The target was a non-specific lipid-transfer protein from Pentapetalae.

Target sequence: ALSCGTVSADLAPCVTYLQAPNNASPPPPCCAGVKKLLAAATTTPDRQAACNCLKSAAGSIPKLNTNNAAALPGKCGVSIPYKISTSTNCNTVRF

Starting antibody Fv, with heavy (HC) and light (LC) chains each numbered sequentially: VH: QVQLQESGPGLVKPSETLSLTCTVSGGSISYSIDSWVRQPPGKGLEWIGYIYDAGYTVYNPSLKSRLTISVDMSKSQFSLTLSSATAADTAVYYCAREEWLSLLQPEYYWGQGTLVTVSS VL: DIVMTQSPLSLPVTPGEPASISCRSSQSLLRNGFNSYLAWYLQKPGQSPQLLIYLASKLASGVPDRFSGSGSGTDFTLKISRVEAEDVGVYYCMQVLTDTDTFGQGTRLEIK

In silico complex, binder last:
């Protein structure tokens, strides 16, 4: 089962990108963490658990740039079913 | 363990440039937010500015026209310059670092501070 | 700019008694109805500032549980349930909602 401890630790390198102004680039360890999360979340319950974790984390990060958060999967070359946002409806996340 | 140490001249003449360097040991500058904060003698704390690992800076508007913060990743250092110094710039200068162990757990580290006096 | 106003500016206390410090911001520090982006710092005599409370109410690592933070939006309170001699120093609130961080004026806590 995918834990929030693992999800939040894997994405720690993303914090400076998430707080940066628009048009910043995620550092390579951030994208590695995103890809690791995508590979680990193999079931719908796992993806919903990851979504809820990211939603909680978004509320904890001061100065969060929502444009950077939304752009993160694309800048890392991945497609994910959810975004880092306090407003995400995690019940609608599907694989 | 992350440690920060400020260095630079303790005395600066009016109209000259105040320059300080913060050396970071035990951490990684590559995904941290590094700040400068000052405190005039007997007064409160004033945020100066910060720099992200990618070089993006945010400056206190009252200082912005005289202020540069930069990072040298090869030396694990970040620096402050404040041009056209006046007596009002006399203060203890602190460097600080915000690191995130996870998206939920920030850690904050501070240097010991160094007094810079602007005086003829 | 968000202005942070603390009261009182000087707080003499007897050891073992509670203490309470207020901080008010000129704008709400809430984002999306979630956490308030307010931190509390202590600067002990001769030392650098240390973080006590983040997100208005969460204790920083290693901070004793006699410290607590409360409040939301624009009005915030730091409480010490039983003041100890090591708690002397200047307490600052700081908003971290916007890109340009701002500190309150500080509250000097002293043993009387």
């Amino acid at each position: 089962a995918l834990s929030c401890g693992t999800v939040s630790a894997d994405l720690a390198p993303c914090v400076t990108y998430l707080q940066a102004p628009n048009n910043a680039s995620p550092p390579p360890p951030c994208c590695a963490g995103v890809k690791k999360l995508l590979a680990a979340a193999t079931t719908t319950p796992d993806r919903q658990a990851a979504c809820n974790c990211l939603k909680s984390a978004a509320g904890s990060i001061p100065k969060l740039n929502t444009n950077n958060a939304a752009a993160l999967p694309g800048k890392c070359g991945v497609s994910i079913p959810y975004k880092i946002s306090t407003s995400t409806n995690c019940n609608t996340v599907r694989f | 363990q992350v440690q920060l140490q400020e260095s630079g001249p303790g005395l600066v003449k009016p109209s000259e440039t105040l320059s300080l360097t913060c050396t970071v040991s035990g951490g990684s500058i590559s995904y941290s937010i590094d700040s400068w904060v000052r405190q005039p003698p007997g007064k409160g704390l004033e945020w100066i500015g910060y720099i992200y690992d990618a070089g993006y800076t945010v400056y206190n508007p009252s200082l912005k026209s005289r202020l540069t913060i930069s990072v040298d990743m090869s030396k694990s250092q970040f620096s402050l310059t404040l041009s056209s110094a006046t007596a009002a710039d006399t203060a203890v200068y602190y460097c600080a670092r915000e690191e995130w162990l996870s998206l939920l757990q920030p850690e904050y580290y501070w240097g010991q501070g160094t007094l810079v006096t602007v005086s003829s | 700019d968000i202005v942070m106003t603390q009261s009182p500016l000087s707080l003499p206390v007897t050891p073992g008694e509670p203490a309470s410090i207020s901080c008010r911001s000129s704008q709400s520090l809430l984002r999306n109805g979630f956490n308030s982006y307010l931190a509390w710092y202590l600067q002990k005599p001769g030392q650098s500032p240390q973080l006590l409370i983040y997100l208005a109410s969460k204790l920083a690592s290693g901070v004793p549980d006699r410290f607590s933070g409360s409040g939301s939006g624009t009005d915030f309170t730091l409480k010490i349930s039983r003041v100890e001699a090591e708690d002397v120093g200047v307490y600052y609130c700081m908003q971290v909602l916007t890109d340009t961080d701002t500190f309150g004026q500080g509250t000097r806590l002293e043993i009387k």

Every structure and binding outcome here came from computation, not from experiment.

## Step 1: LC N32D

LC Asn32, in CDR-L1, hydrogen-bonded to target Thr86. With N32D, the binder was predicted to outperform the starting design, and it became the parent for the next step. The aspartate packed against target Thr86 instead, while LC Asn35 gained contact with target Gly59 and HC Tyr56 with target Ala20. These shifts did not clearly explain the gain.

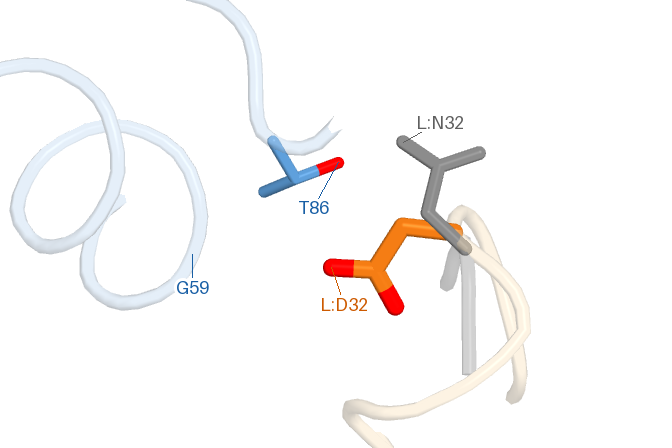
LC N32D, with the old side chain in gray, the new one in orange, and target Gly59 and Thr86 in blue. Throughout, dashed lines are the polar contacts of just the one model drawn; the text counts only contacts that most of the models share.

## Step 2: HC Y31Q and S102D

HC Tyr31, in CDR-H1, rested on target Pro13 and Pro29, and HC Ser102, in CDR-H3, on target Ser8. The Y31Q and S102D double mutant was predicted to bind far worse than the parent and was dropped. It could not be placed reliably on the target, so neither mutation could be singled out as the cause.

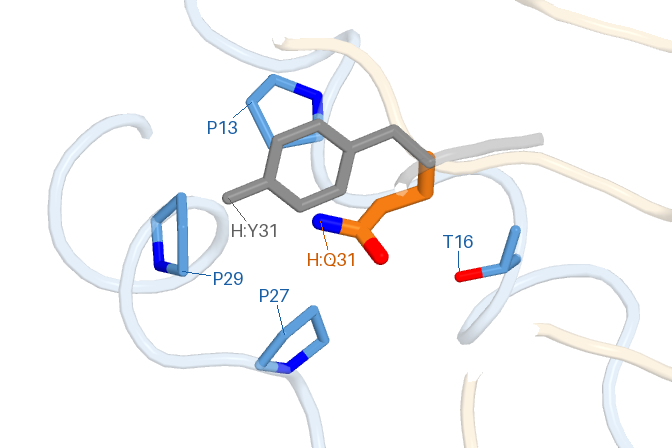
HC Y31Q with target Pro13, Thr16, Pro27 and Pro29.

## Step 3: LC Y37F

LC Tyr37, in CDR-L1, hydrogen-bonded to the backbone of target Gly59 and touched target Pro62. In the model, Y37F seemed to favor complex formation, and it was kept.

The phenylalanine lay along target Ser60, Ile61 and Pro62. LC Phe34 reached target Gly59 and LC Asn35 hydrogen-bonded to target Ser60, although some other LC packing was lost. Without its hydroxyl, the ring was probably free to settle more closely against this loop.

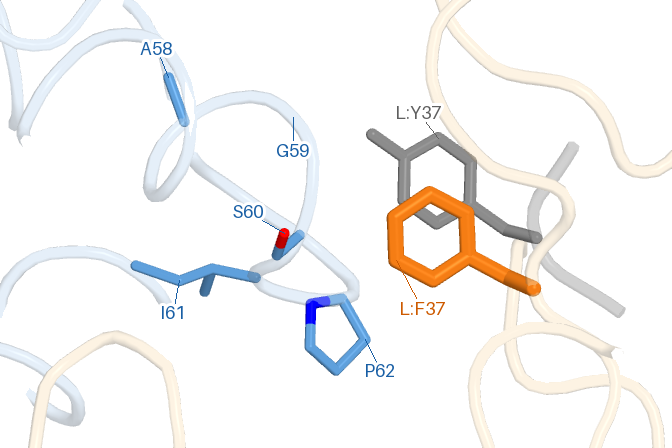
LC Y37F with the target stretch from Ala58 to Pro62.

## Step 4: HC L101G

HC Leu101, in CDR-H3, only grazed target Ala9 and Ala12. For the L101G variant, the predicted strength of binding shrank, so leucine stayed. Glycine made equally little contact, leaving the loss unexplained by the interface. Its flexible backbone may have loosened the loop that positioned HC Trp100 and Leu103.

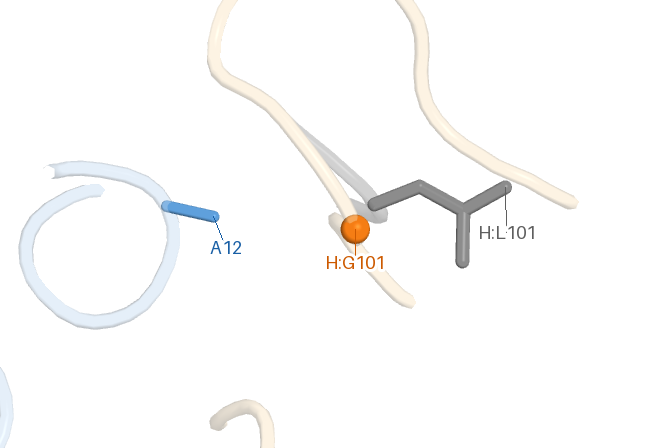
HC L101G with target Ala12.

## Step 5: HC Y56F

HC Tyr56, in CDR-H2, lay against target Ala20, Pro21 and Ala24. When Y56F was assessed, the modelled binder performed like the parent, which was retained. Phenylalanine lost target Ala20 but held the other two residues, suggesting that the ring mattered more than its hydroxyl.

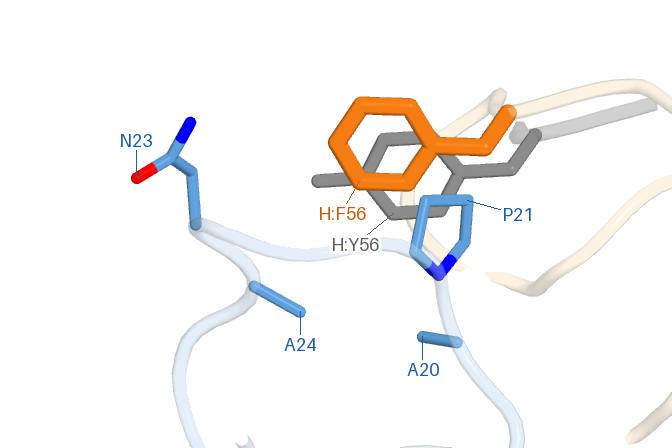
HC Y56F with target Ala20, Pro21, Asn23 and Ala24.

## Step 6: HC W100D

HC Trp100, in CDR-H3, spanned target Val15, Ile61 and Pro62. In the prediction, W100D seemed to strongly disfavor complex formation, and it was discarded.

Aspartate reached only target Val15. HC Tyr31 shifted its contacts, HC Tyr50 left target Lys63, and HC Tyr52 lost its hydrogen bond to target Gln19. A short, charged side chain was probably unable to cover this hydrophobic patch and costly to remove from water.

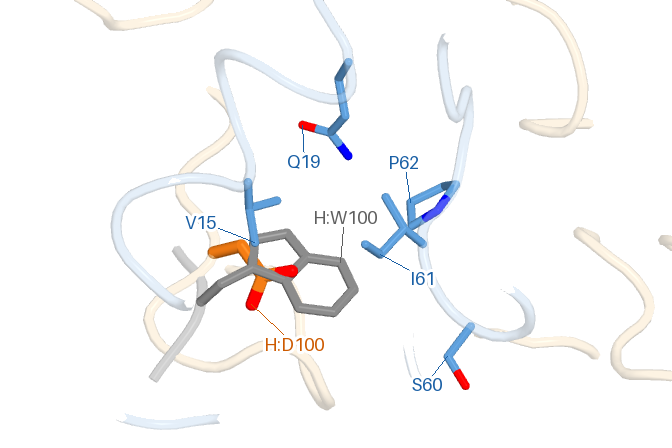
HC W100D with target Val15, Gln19, Ser60, Ile61 and Pro62.

## Step 7: LC T98K and D99E

LC Thr98 and Asp99, in CDR-L3, both sat at the fringe of target Lys63. With T98K and D99E, the design was expected to bind about the same as the parent, and neither was kept. LC Val96 regained target Pro62, but both new side chains remained peripheral, which probably explained the tolerance.

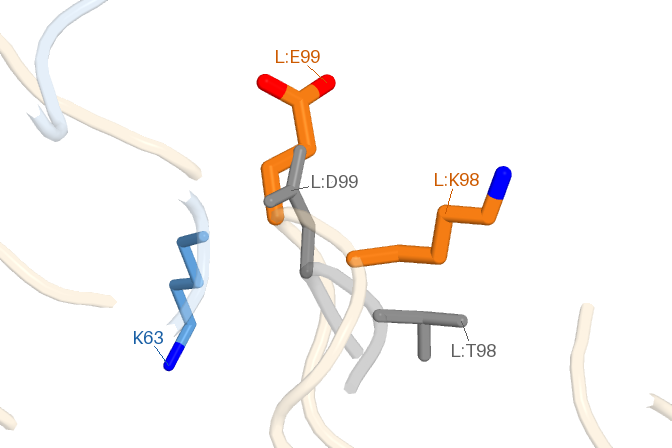
LC T98K and D99E with target Lys63.

## Step 8: HC L101V and LC T98R

HC Leu101 made little contact with target Ala9 and Ala12, and LC Thr98 little with target Lys63. For the variant with HC L101V and LC T98R, the computed strength of binding persisted, and the parent stood. Both positions stayed marginal, while HC Tyr52 lost target Ala20. Valine, unlike glycine, may have restrained CDR-H3 as well as leucine did.

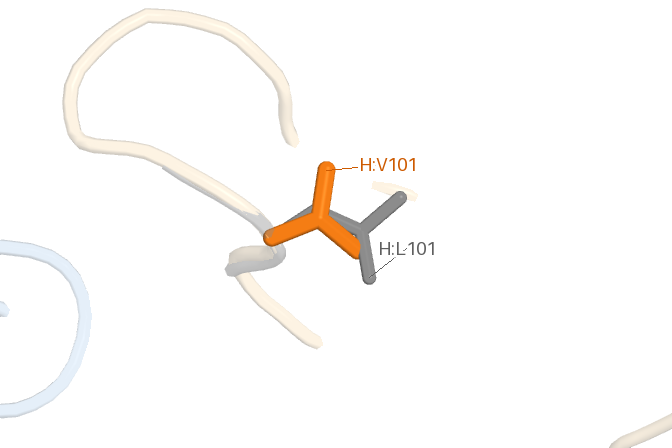
HC L101V, with no target residue close enough to be drawn.

## Step 9: HC L104F

HC Leu104, in CDR-H3, touched Ser8 and Ala57 on the target's helices. On assessment, the L104F binder was predicted to outperform the parent and took its place.

Phenylalanine kept both contacts and added target Cys4, Ser56 and Ser60, while LC Val96 returned to target Pro62. The broad, nonpolar ring probably covered this surface of small side chains more completely than leucine could.

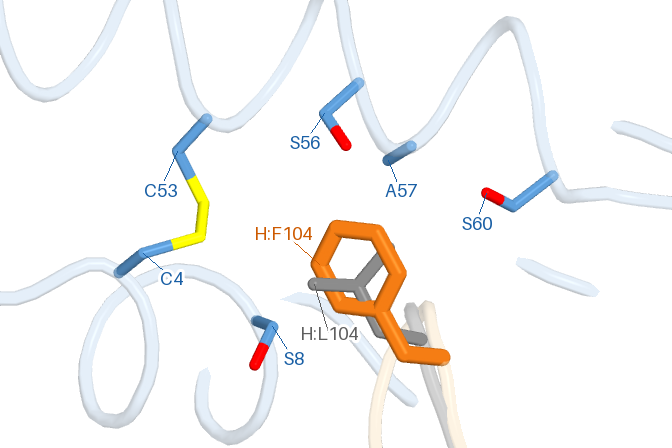
HC L104F with target Cys4, Ser8, Cys53, Ser56, Ala57 and Ser60.

## Step 10: HC Y52F

HC Tyr52, in CDR-H2, contacted target Thr16, Gln19 and Ala20 and hydrogen-bonded to the backbone of that glutamine. Y52F was predicted to bind much like the parent and was not adopted. The ring kept its packing, while the hydrogen bond vanished and HC Ile33 left target Thr16. The bond probably offered little advantage over bonding to water.

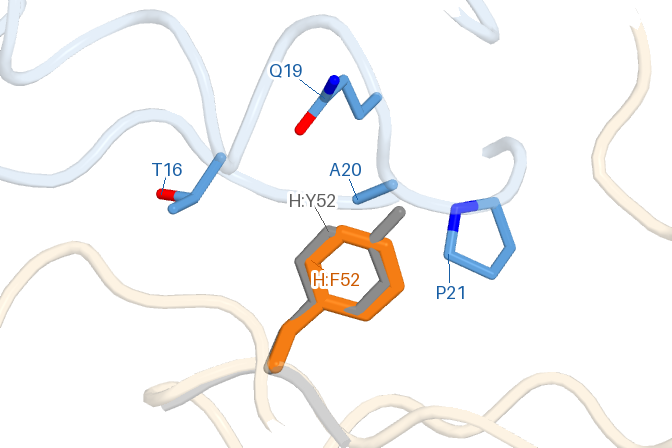
HC Y52F with target Thr16, Gln19, Ala20 and Pro21.

## Step 11: HC F104I

HC Phe104 covered target Cys4, Ser8, Ser56, Ala57 and Ser60. Relative to the parent, F104I seemed to sharply disfavor the modelled complex, so phenylalanine stayed. Isoleucine touched only target Ser8, and HC Glu98 lost a hydrogen bond to target Gln19. Hydrophobicity alone was apparently insufficient, since the shorter, beta-branched side chain lacked the ring's reach.

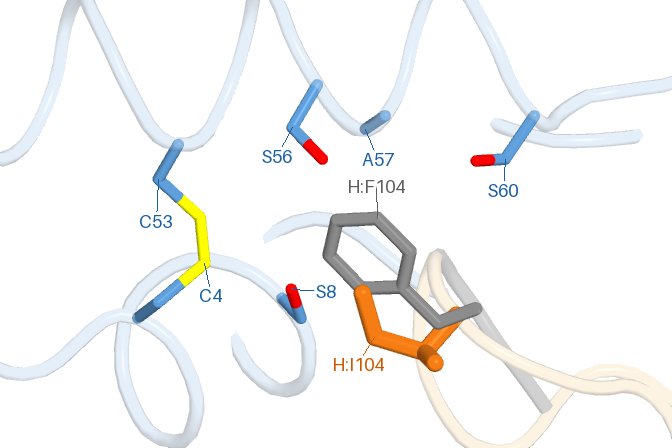
HC F104I with target Cys4, Ser8, Cys53, Ser56, Ala57 and Ser60.

## Step 12: LC V96E and D99V

In CDR-L3, LC Val96 touched target Pro62 and shared a backbone hydrogen bond with target Lys63, which LC Asp99 scarcely reached. For the V96E and D99V variant, the predicted strength of binding grew, and both mutations were carried forward.

LC Glu96 kept the old contacts and added a salt bridge to target Lys63, while LC Val99 packed against the same lysine. CDR-H1 also gained contacts with target Val15, Thr16 and Pro28. Lysine has a charged tip on a hydrocarbon stem, so either mutation could have helped, and this step did not separate them.

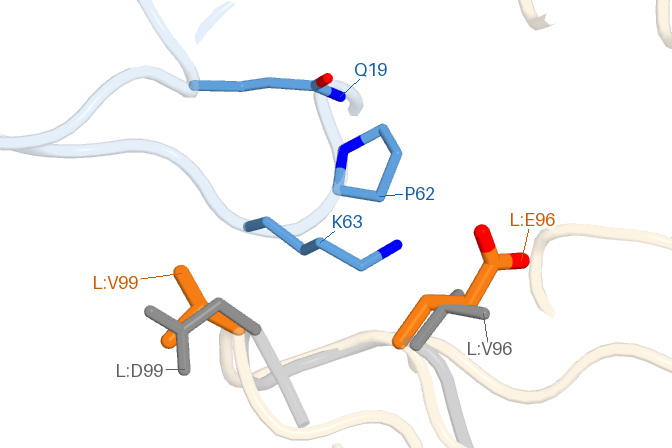
LC V96E and D99V with target Gln19, Pro62 and Lys63.

## Step 13: LC E96D

LC Glu96 rested on target Pro62 and held target Lys63 by both backbone and side chain. With E96D, the binder performed like the parent in the calculation, and glutamate was retained. The shorter aspartate lost only the salt bridge, suggesting that this ion pair was not essential to the previous gain.

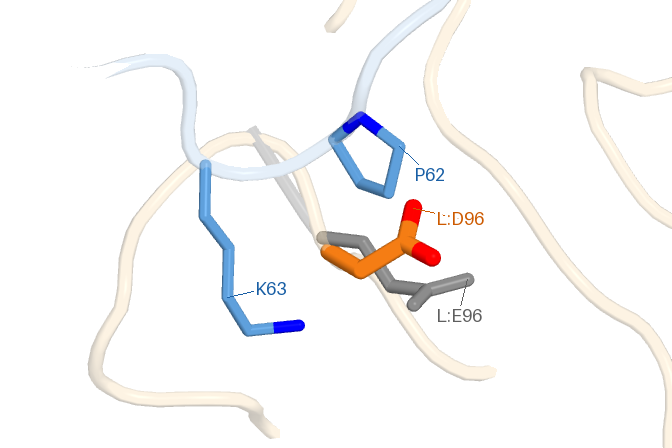
LC E96D with target Pro62 and Lys63.

## Step 14: LC F37Y

LC Phe37 lay along target Ser60, Ile61 and Pro62. The reversion F37Y was predicted to bind worse than the parent and was rejected.

Tyrosine again hydrogen-bonded to the backbone of target Gly59 and packed against target Gly59 and Pro62 only. Among other shifts, LC Phe34 lost target Lys55 and Gly59. In agreement with step 3, the hydrogen bond seemed to cost more in packing than it returned.

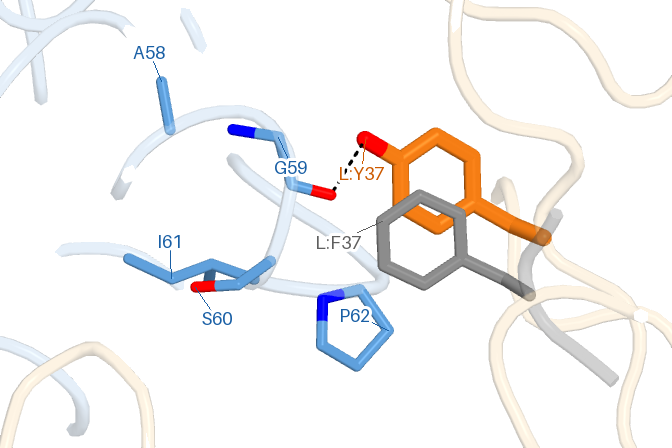
LC F37Y with the target stretch from Ala58 to Pro62.

## Step 15: LC L97Y

LC Leu97, in CDR-L3, merely brushed target Lys63. L97Y seemed to leave predicted complex formation unaffected, and the parent stood. Tyrosine engaged the lysine no further, and only scattered HC contacts shifted. The extra bulk probably had no target surface to cover.

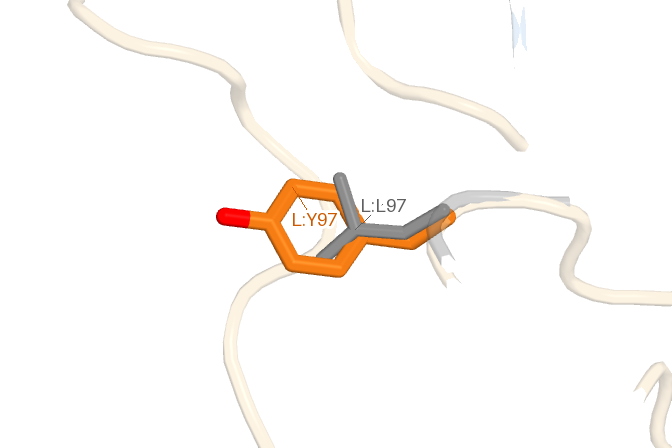
LC L97Y, with no target residue close enough to be drawn.

## Step 16: HC F104Y

HC Phe104 sat against target Cys4, Ser8, Ser56, Ala57 and Ser60. For the F104Y variant, the computed strength of binding fell, and the mutation was dropped.

Tyrosine hydrogen-bonded to the backbone of target Cys53 but lost target Cys4 and Ser60. The contacts of HC Ser102 and Leu103 with target Ser8 were also disturbed. Accommodating the hydroxyl probably displaced both the ring and its loop.

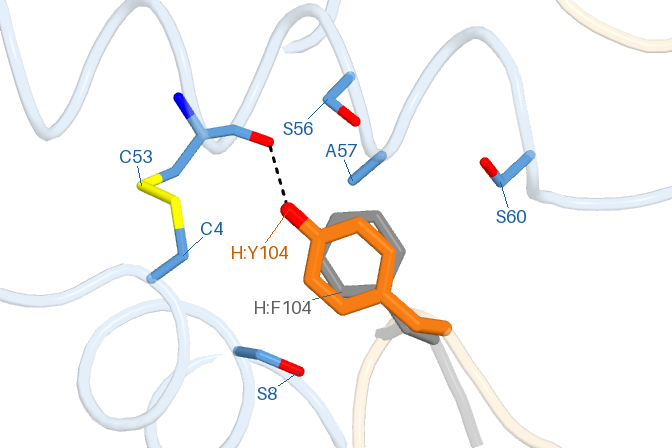
HC F104Y with target Cys4, Ser8, Cys53, Ser56, Ala57 and Ser60.

## Step 17: HC Y31T

HC Tyr31 by now lay on target Pro27, Pro28 and Pro29. The Y31T binder was predicted to perform like the parent and did not replace it. Threonine touched target Pro13 and Pro27 and made a backbone hydrogen bond to target Thr16. Nearby HC residues gained some contacts and lost others, and these changes may have balanced out.

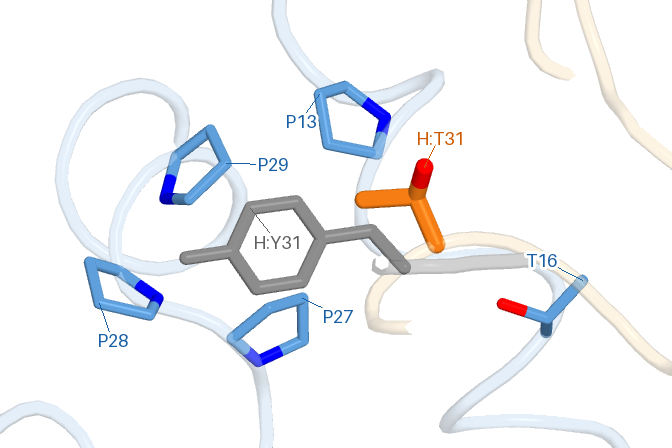
HC Y31T with target Pro13, Thr16 and Pro27 to Pro29.

## Step 18: HC L103V

HC Leu103, in CDR-H3, shared a backbone hydrogen bond with target Ser8 and nestled against target Ser8, Leu11, Ala57 and Ile61. L103V was expected to bind worse than the parent, so leucine remained. Valine kept the hydrogen bond but traded target Ile61 for target Val15, which HC Ile33 no longer touched. It was probably too short to fill the same space.

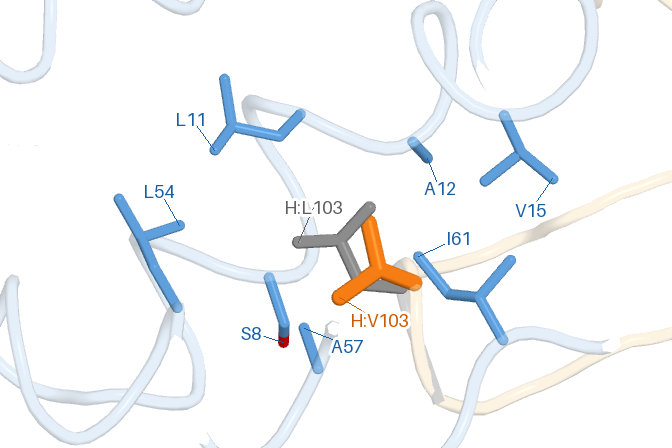
HC L103V with target Ser8, Leu11, Val15, Ala57 and Ile61.

## The final design and what the target favored

The best design arose at step 12 and carried HC L104F with LC N32D, Y37F, V96E and D99V. It was predicted to bind far better than the start, with a confidently modelled interface.

Final sequence: VH: QVQLQESGPGLVKPSETLSLTCTVSGGSISYSIDSWVRQPPGKGLEWIGYIYDAGYTVYNPSLKSRLTISVDMSKSQFSLTLSSATAADTAVYYCAREEWLSLFQPEYYWGQGTLVTVSS VL: DIVMTQSPLSLPVTPGEPASISCRSSQSLLRDGFNSFLAWYLQKPGQSPQLLIYLASKLASGVPDRFSGSGSGTDFTLKISRVEAEDVGVYYCMQELTVTDTFGQGTRLEIK

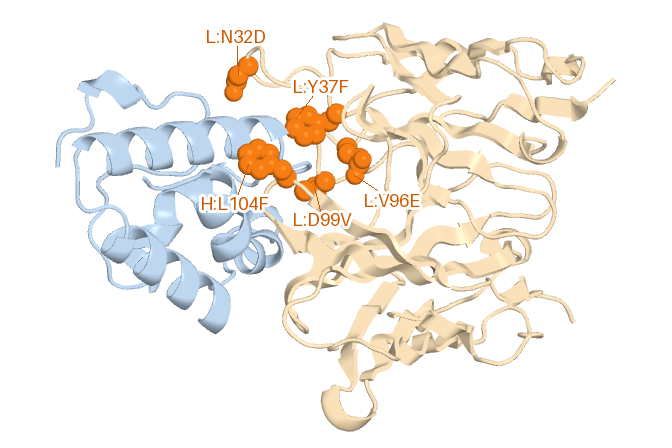
The final complex, with the target in pale blue, the binder in pale orange, and side chains that differ from the start as orange spheres.

The predictions favored large hydrophobic side chains in CDR-H3: HC Trp100 over target Val15 and Pro62, HC Leu103 reaching target Leu11 and Ile61, and HC Phe104 across the small helical residues around target Ser8 and Ala57. On the light chain, they favored LC Phe37 along target Ser60 to Pro62 and LC Asp32 beside target Thr86. Around target Lys63, which also formed a salt bridge with LC Asp101, they favored an acidic residue at LC 96 together with LC Val99.

The substitutions tried at LC 97 and 98 were tolerated, as were threonine at HC 31 and phenylalanine at HC 52 or 56. The predictions argued against aspartate at HC 100, glycine at HC 101, beta-branched residues at HC 103 or 104, and the pairing of HC Y31Q with S102D. At both LC 37 and HC 104, they preferred the broad packing of phenylalanine to the extra hydrogen bond of tyrosine.